# Fitting a nanobody to a DUF5615 protein

A methionine flanked by two glutamates marks this site on a DUF5615 domain-containing protein from Clostridia, placing an oily side chain between negative charges. The binder is a nanobody, with binding loops CDR1, CDR2 and CDR3. Every structure and outcome here is computed, and none is measured.

Target: MNFVADESVDRDIVIAIRSSGHMVTYVAEMEPGITDEVVLNLANKLQAVLITSDKDFGEIVFRQGRVAAGVVLVRLMALSQETKARLVAGELNKHLDELRGAFSVITRNRLRIRKMR

Starting nanobody: EVQLVESGGGQVETGGSLRLSCQASGSISNILLFAWFRQRPGKEREFVATIIIKGDFATYGSSVKGRFTISRDNAKSTVYLQMNSLKPEDTAVYYCYAFRRISTSWGQGTQVTVSS

The predicted pose of the binder on its target:
Amino acid sequence: MNFVADESVDRDIVIAIRSSGHMVTYVAEMEPGITDEVVLNLANKLQAVLITSDKDFGEIVFRQGRVAAGVVLVRLMALSQETKARLVAGELNKHLDELRGAFSVITRNRLRIRKMR
Amino acid sequence: EVQLVESGGGQVETGGSLRLSCQASGSISNILLFAWFRQRPGKEREFVATIIIKGDFATYGSSVKGRFTISRDNAKSTVYLQMNSLKPEDTAVYYCYAFRRISTSWGQGTQVTVSS
Repeated sequence: MNFVADESVDRDIVIAIRSSGHMVTYVAEMEPGITDEVVLNLANKLQAVLITSDKDFGEIVFRQGRVAAGVVLVRLMALSQETKARLVAGELNKHLDELRGAFSVITRNRLRIRKMR
Repeated sequence: EVQLVESGGGQVETGGSLRLSCQASGSISNILLFAWFRQRPGKEREFVATIIIKGDFATYGSSVKGRFTISRDNAKSTVYLQMNSLKPEDTAVYYCYAFRRISTSWGQGTQVTVSS
């Protein structure tokens, strides 16, 4: 699957998603100061699911339909970087066919999925 | 503005190889990534590969991973797509793509035909 990760996503998470066979365009690997508008444009041009750890950004983007392929919001805390990375990659792989067009939230305990209306 | 010109398309047998080139000109210093897309007969344009300019980090579509390689030559402002182990389903018009902040540029396309 094709993803765009904004700068709020930890690098170790991006590495794990790539290692499990997915394409991730990671904004932090680009120039500094990439705006939210650039991120949204990139996600849509690449037909990619947006990954973000910014709750307010992720919710607004999904509600406004700004990313057609869907949004994944990562909400993890109090975990080692290795555990965060493994958990995110595992949850994405388990639910891969459900991510497109959805708002998916990954927490420590589960993945929650809401379809676009 | 950025102008992109593809070349290197043509006809090749199954199992063969081709190397596509994309020459970029104009205001190229602000390009953030290059990509290749393709449009197969009767299908919508689909993602093939990207390369992020900073660090030359490449990503690939699942159908081409392991067979295609995107690269670039900074000195020539050129992006390449090396296509190996070609299959009939790789028959498409291939488009070069450049992304700057909120603007994009497309090449005219180059036809690749893979015969049985």

Residues are numbered sequentially along each chain, without an antibody numbering scheme. Each candidate mutates the incumbent, the best nanobody so far.

## Candidate 1

Is the candidate with F57G, R101H and T104A predicted to bind worse than the incumbent? Yes, worse. In the incumbent, Phe57 in CDR2 rests against the target's Arg18. In CDR3, Arg101 forms a salt bridge with target Glu31, and Thr104 meets target Lys45. The mutations remove a ring, a charge and a hydroxyl together, and no reliable binding pose emerges.

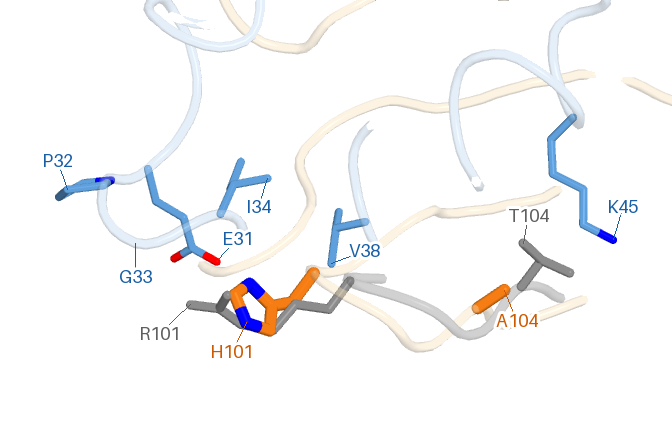
R101H and T104A near target Glu31, Val38 and Lys45, with old side chains gray, new ones orange and target residues blue. Each close-up shows one of several predicted models, with close polar atoms joined by dashes; the text follows the consensus of the predictions, so the two can differ.

## Candidate 2

Would I52Y, K54I and R101Y likely compromise the nanobody's hold? Yes, they probably would. Ile52 and Lys54 in CDR2 both lie against the target's Met30, with Ile52 also reaching Glu29. Tyrosine may crowd that spot, and at 101 it cannot supply arginine's charge. The candidate's placement is too uncertain to test either idea.

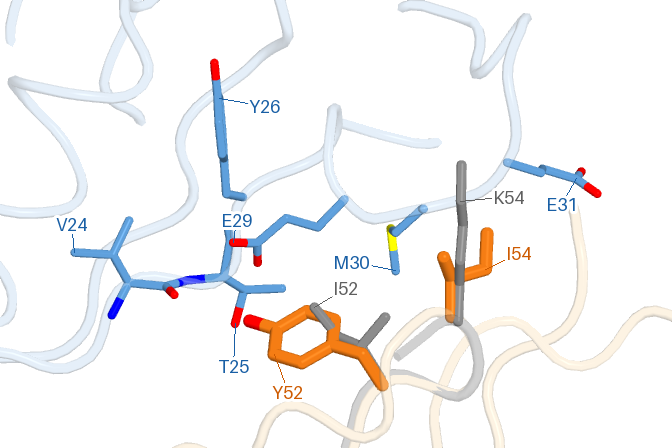
I52Y and K54I, overlaid on the incumbent's pose, beside target Glu29 and Met30.

## Candidate 3

Would T59K, Y97I and I102F be expected to raise or lower binding? Lower it, most likely. Thr59 in CDR2 contacts Met23 on a target strand, an oily partner for an incoming lysine. In CDR3, Tyr97 only grazes target Lys45, and Ile102 brushes target Val38 and Asn41. With no dependable pose, the blame cannot be divided.

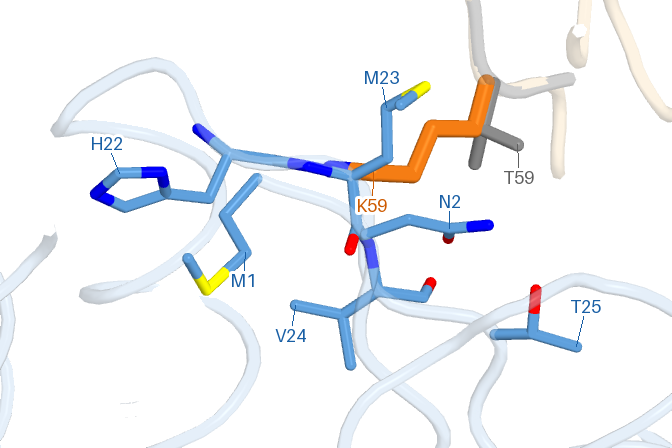
T59K, overlaid on the incumbent's pose, near target Met23 and Thr25.

## Candidate 4

What happens to predicted affinity with L33W? It falls. Leu33 in CDR1 nestles against Leu42 on a target helix. Tryptophan is also hydrophobic, but its broad, rigid rings may not fit there, and the candidate finds no convincing pose.

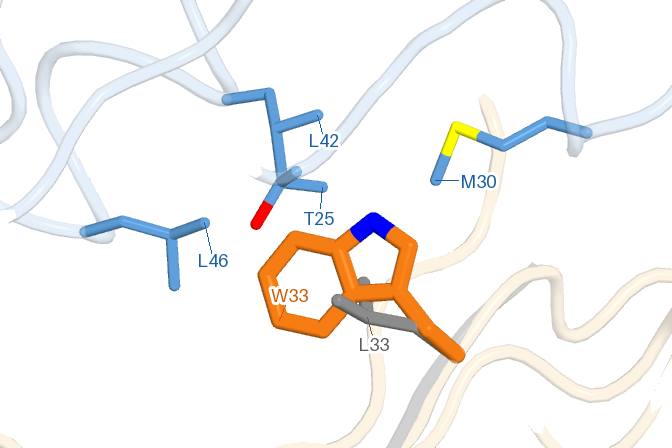
L33W, overlaid on the incumbent's pose, near target Met30, Leu42 and Leu46.

## Candidate 5

How is modelled binding affected by L32F, F99G and I102M? Negatively. Leu32 in CDR1 sits against the target's Glu31 and Ile34, while Phe99 in CDR3 covers target Val38, Asn41 and Leu42. Glycine leaves no side chain for that patch, a plausible cost, but positions 32 and 102 change too and the new arrangement is unresolved.

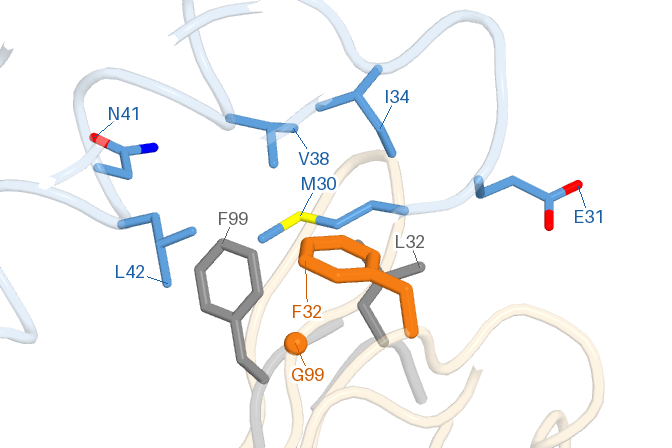
L32F and F99G among target Glu31, Ile34, Val38 and Leu42.

## Candidate 6

Is the L32I candidate predicted to bind worse than the incumbent? Yes, it is. Isoleucine has the same atoms as leucine but branches closer to the backbone. The pose becomes doubtful, suggesting that shape matters beside the target's Glu31 and Ile34.

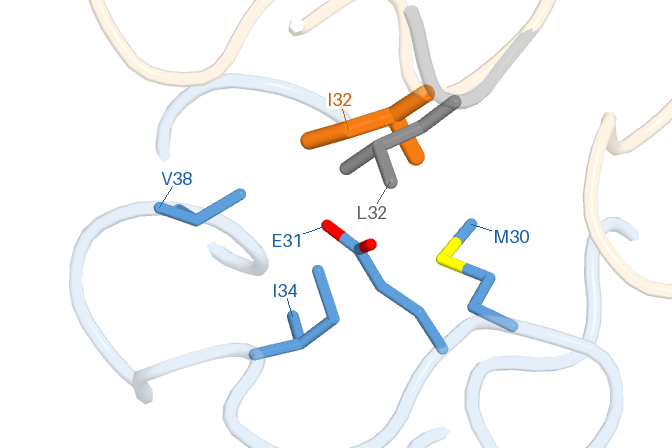
L32I beside target Met30, Glu31 and Ile34.

## Candidate 7

Would L33M likely loosen the nanobody's grip? Yes, probably. Methionine is close to leucine in size, but unbranched and more flexible, and it yields no trustworthy pose. Since tryptophan also loses here, hydrophobicity alone seems insufficient against the target's Leu42.

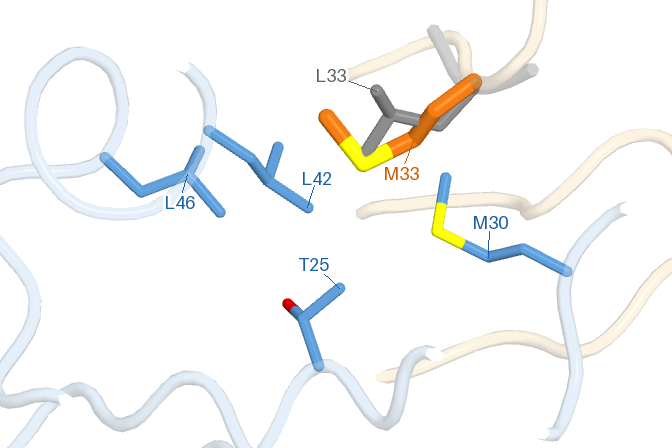
L33M near target Met30, Leu42 and Leu46.

## Candidate 8

Should we expect L33H, I52L and F57D to raise or lower binding? Lower it, in all likelihood. Histidine brings polarity toward the target's Leu42, and leucine reshapes the contact with its Glu29 and Met30. Aspartate could in principle pair with target Arg18, but no credible pose shows this happening.

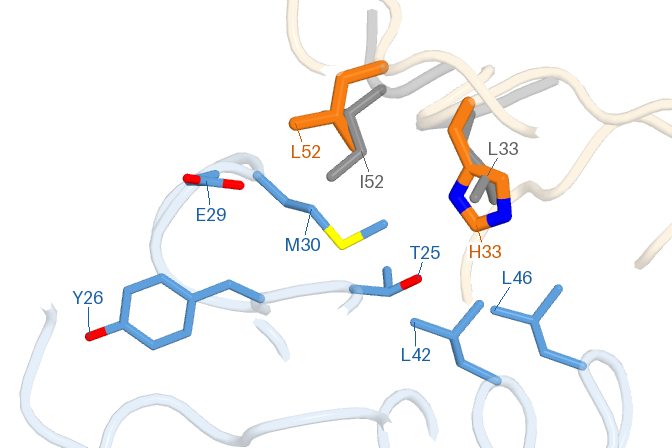
I52L and L33H, overlaid on the incumbent's pose, near target Glu29, Met30 and Leu42.

## Candidate 9

How does predicted affinity respond to I52L, K54T and F57L? It drops. These CDR2 mutations alter both side chains on the target's Met30 and remove the ring beside its Arg18. Shorter side chains at 54 and 57 may lose their reach, though the uncertain pose leaves this a guess.

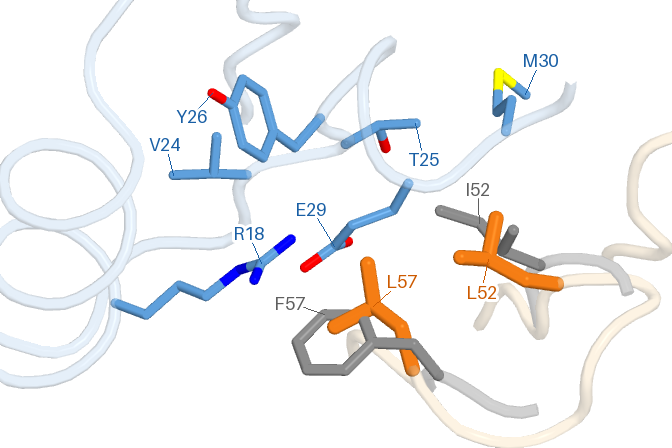
I52L and F57L, overlaid on the incumbent's pose, near target Arg18, Glu29 and Met30.

## Candidate 10

What do I52M, F57L and Y97W do to computed binding? They weaken it. Position 52 becomes more flexible beside the target's Met30, position 57 again loses its ring by Arg18, and position 97 grows near Lys45. Without a settled pose, the contacts offer no explanation.

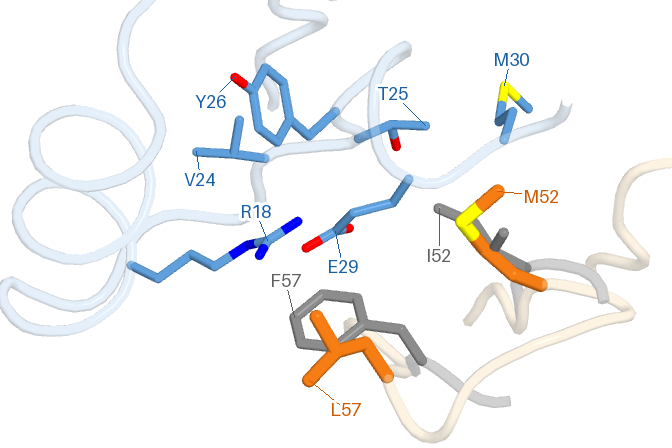
I52M and F57L, overlaid on the incumbent's pose, near target Arg18, Glu29 and Met30.

## Candidate 11

Is the candidate with L33V, T59V and I102L expected to bind worse? Yes, worse. Valine shortens the reach from 33 toward the target's Leu42 and removes the hydroxyl at 59, beside its Met23. Leucine reshapes the marginal contact at 102. These look like mild swaps, yet the nanobody cannot be placed with confidence.

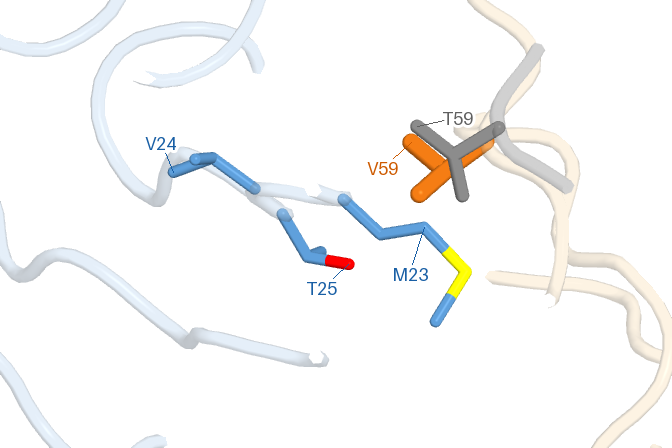
T59V beside target Met23, Val24 and Thr25.

## Candidate 12

Would I52T, R101E and T104D likely compromise the hold? Unlikely; it probably stays about the same. Thr52 only skims the target's Glu29 and Met30, where isoleucine packed. Glu101 keeps the contact with target Val38 but loses the salt bridge to Glu31. Meanwhile, Asp104 adds a salt bridge to target Lys45, which threonine merely touched. Gain and losses may cancel, and the starting nanobody remains the incumbent.

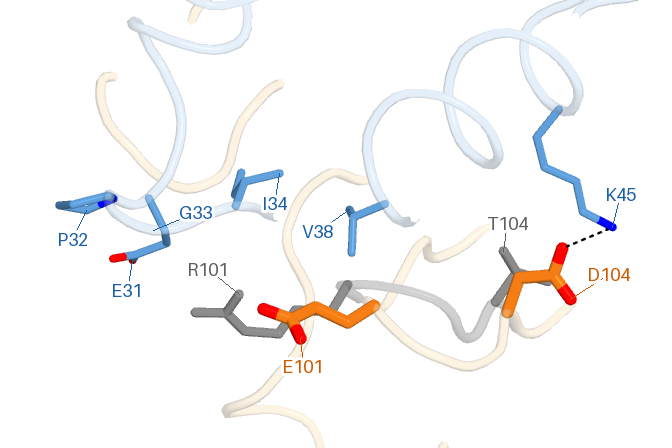
R101E and T104D near target Glu31, Val38 and Lys45.

## Candidate 13

Would F57Y, I102D and T104D be expected to raise or lower binding? Raise it, and by a large margin. Tyr57 keeps a ring against the target's Arg18 and now also packs against Val24. With its added hydroxyl, it hydrogen-bonds to Arg18 and the Val24 backbone. Asp104 again pairs with target Lys45, while Asp102 makes no lasting contact.

Elsewhere, the nanobody's Leu32 and Phe99 gain target Met30, and framework Phe37 gains Lys45. Its Phe47, Ile52 and Phe99 let go of target Met23, Glu29 and Asn41, respectively. The new polar bonds plausibly explain the gain, though no mutation is tested alone. All three carry forward in the new incumbent.

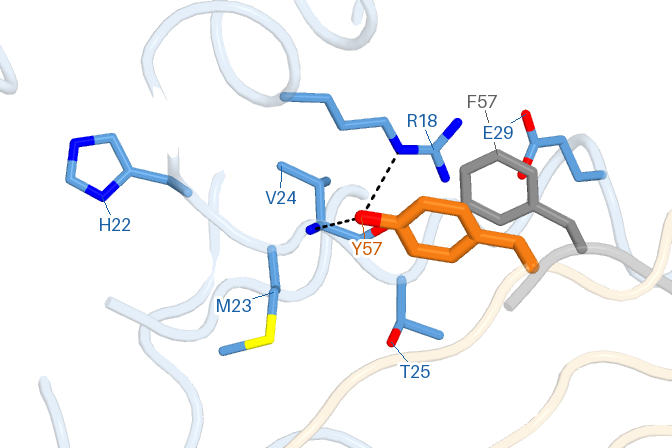
F57Y beside target Arg18, Met23 and Val24.

## Candidate 14

What change in predicted affinity follows F99L? It rises. Phe99 touches the target's Met30, Val38 and Leu42, whereas Leu99 keeps only Val38. The nanobody's Leu32 regains target Ile34, and its Arg101 loses a hydrogen bond to the backbone of target Pro32. These contacts do not readily explain the gain, although a smaller hydrophobic side chain may let the loops settle better. F99L joins the incumbent.

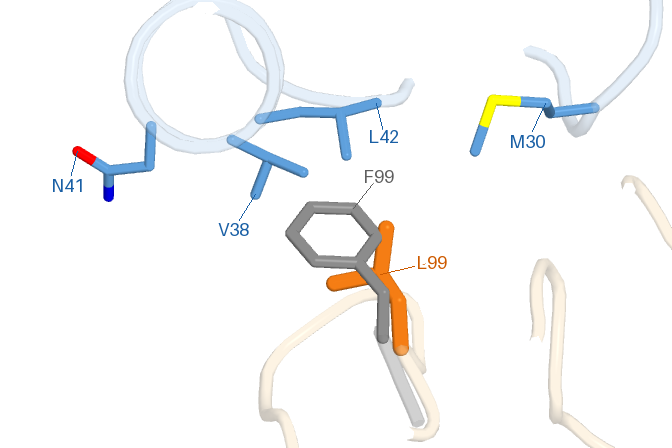
F99L near target Met30, Val38 and Leu42.

## Candidate 15

How is modelled binding affected by I53P, G55I and R100M? Positively. Ile55 in CDR2 packs against the target's Glu29, where glycine made no steady contact; even a charged side chain has a carbon stem to lean on. Positions 53 in CDR2 and 100 in CDR3 have no stable target partner before or after, but could influence loop shape. The credit cannot be separated, and all three mutations are kept.

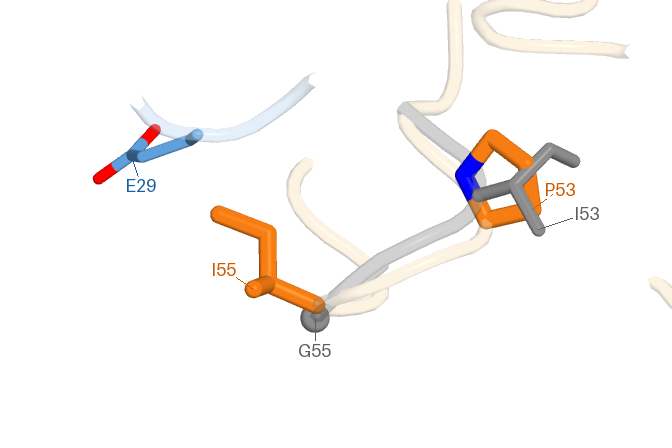
G55I and I53P, with target Glu29.

## Candidate 16

Is the candidate with L32I, I55F and T59I predicted to bind worse than the incumbent? Yes, far worse. Leu32 now spans the target's Met30, Glu31 and Ile34, while Ile55 meets its Glu29 and Thr59 its Met23. Changing all three leaves no reliable pose. L32I is a suspect, having lost alone earlier, but the larger side chains at 55 and 59 may contribute. The incumbent stands.

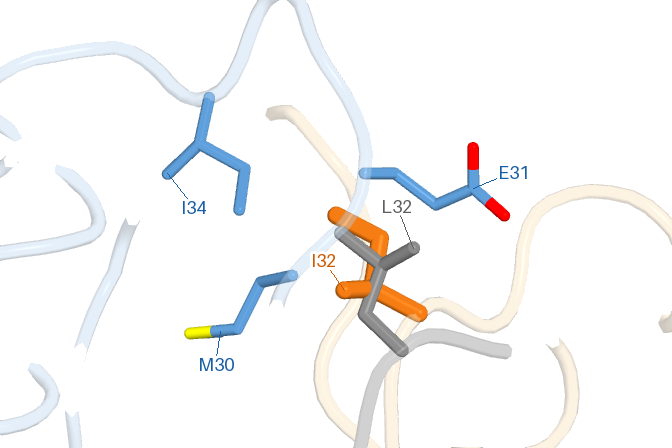
L32I beside target Met30, Glu31 and Ile34.

## What this target wants

Candidate 15 is the best overall, with a confidently modelled interface and far better predicted binding than the start. It carries I53P, G55I, F57Y, F99L, R100M, I102D and T104D.

Final nanobody: EVQLVESGGGQVETGGSLRLSCQASGSISNILLFAWFRQRPGKEREFVATIIPKIDYATYGSSVKGRFTISRDNAKSTVYLQMNSLKPEDTAVYYCYALMRDSDSWGQGTQVTVSS

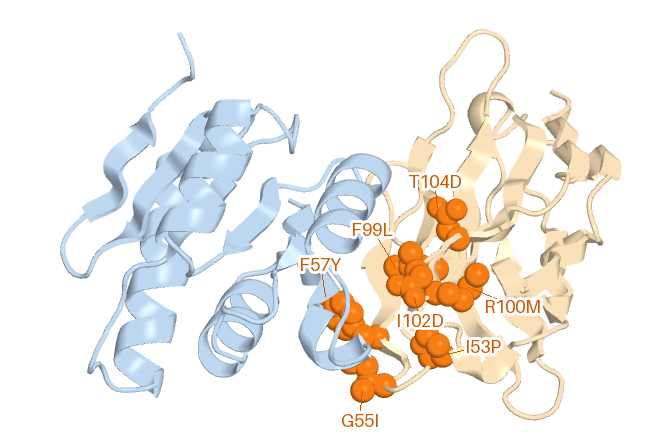
The final complex, with the target pale blue, the nanobody pale orange and side chains that differ from the start as orange spheres.

The predictions favor a closely fitted hydrophobic centre. The nanobody's Leu32, Leu33 and Ile52 gather around the target's Met30. Leu33 also reaches target Leu42, and in the final model Leu99 covers both Val38 and Leu42. The nanobody's Phe47 and Thr50 meet target Leu46, Thr59 meets Met23, and Ile55 leans on Glu29.

Around that centre, they favor matched polar partners: tyrosine at 57 for the target's Arg18 and Val24 backbone, arginine at 101 for its Glu31, and aspartate at 104 for its Lys45, which the nanobody's Phe37 and Tyr97 also contact. These preferences rest on modelled contacts and grouped mutations.

Single mutations give the clearest guidance: the predictions favor leucine over phenylalanine at 99, and disfavor isoleucine at 32 and tryptophan or methionine at 33. More tentatively, they argue against removing the ring at 57 or the whole side chain at 99, and against assuming that one hydrophobic residue can stand in for another.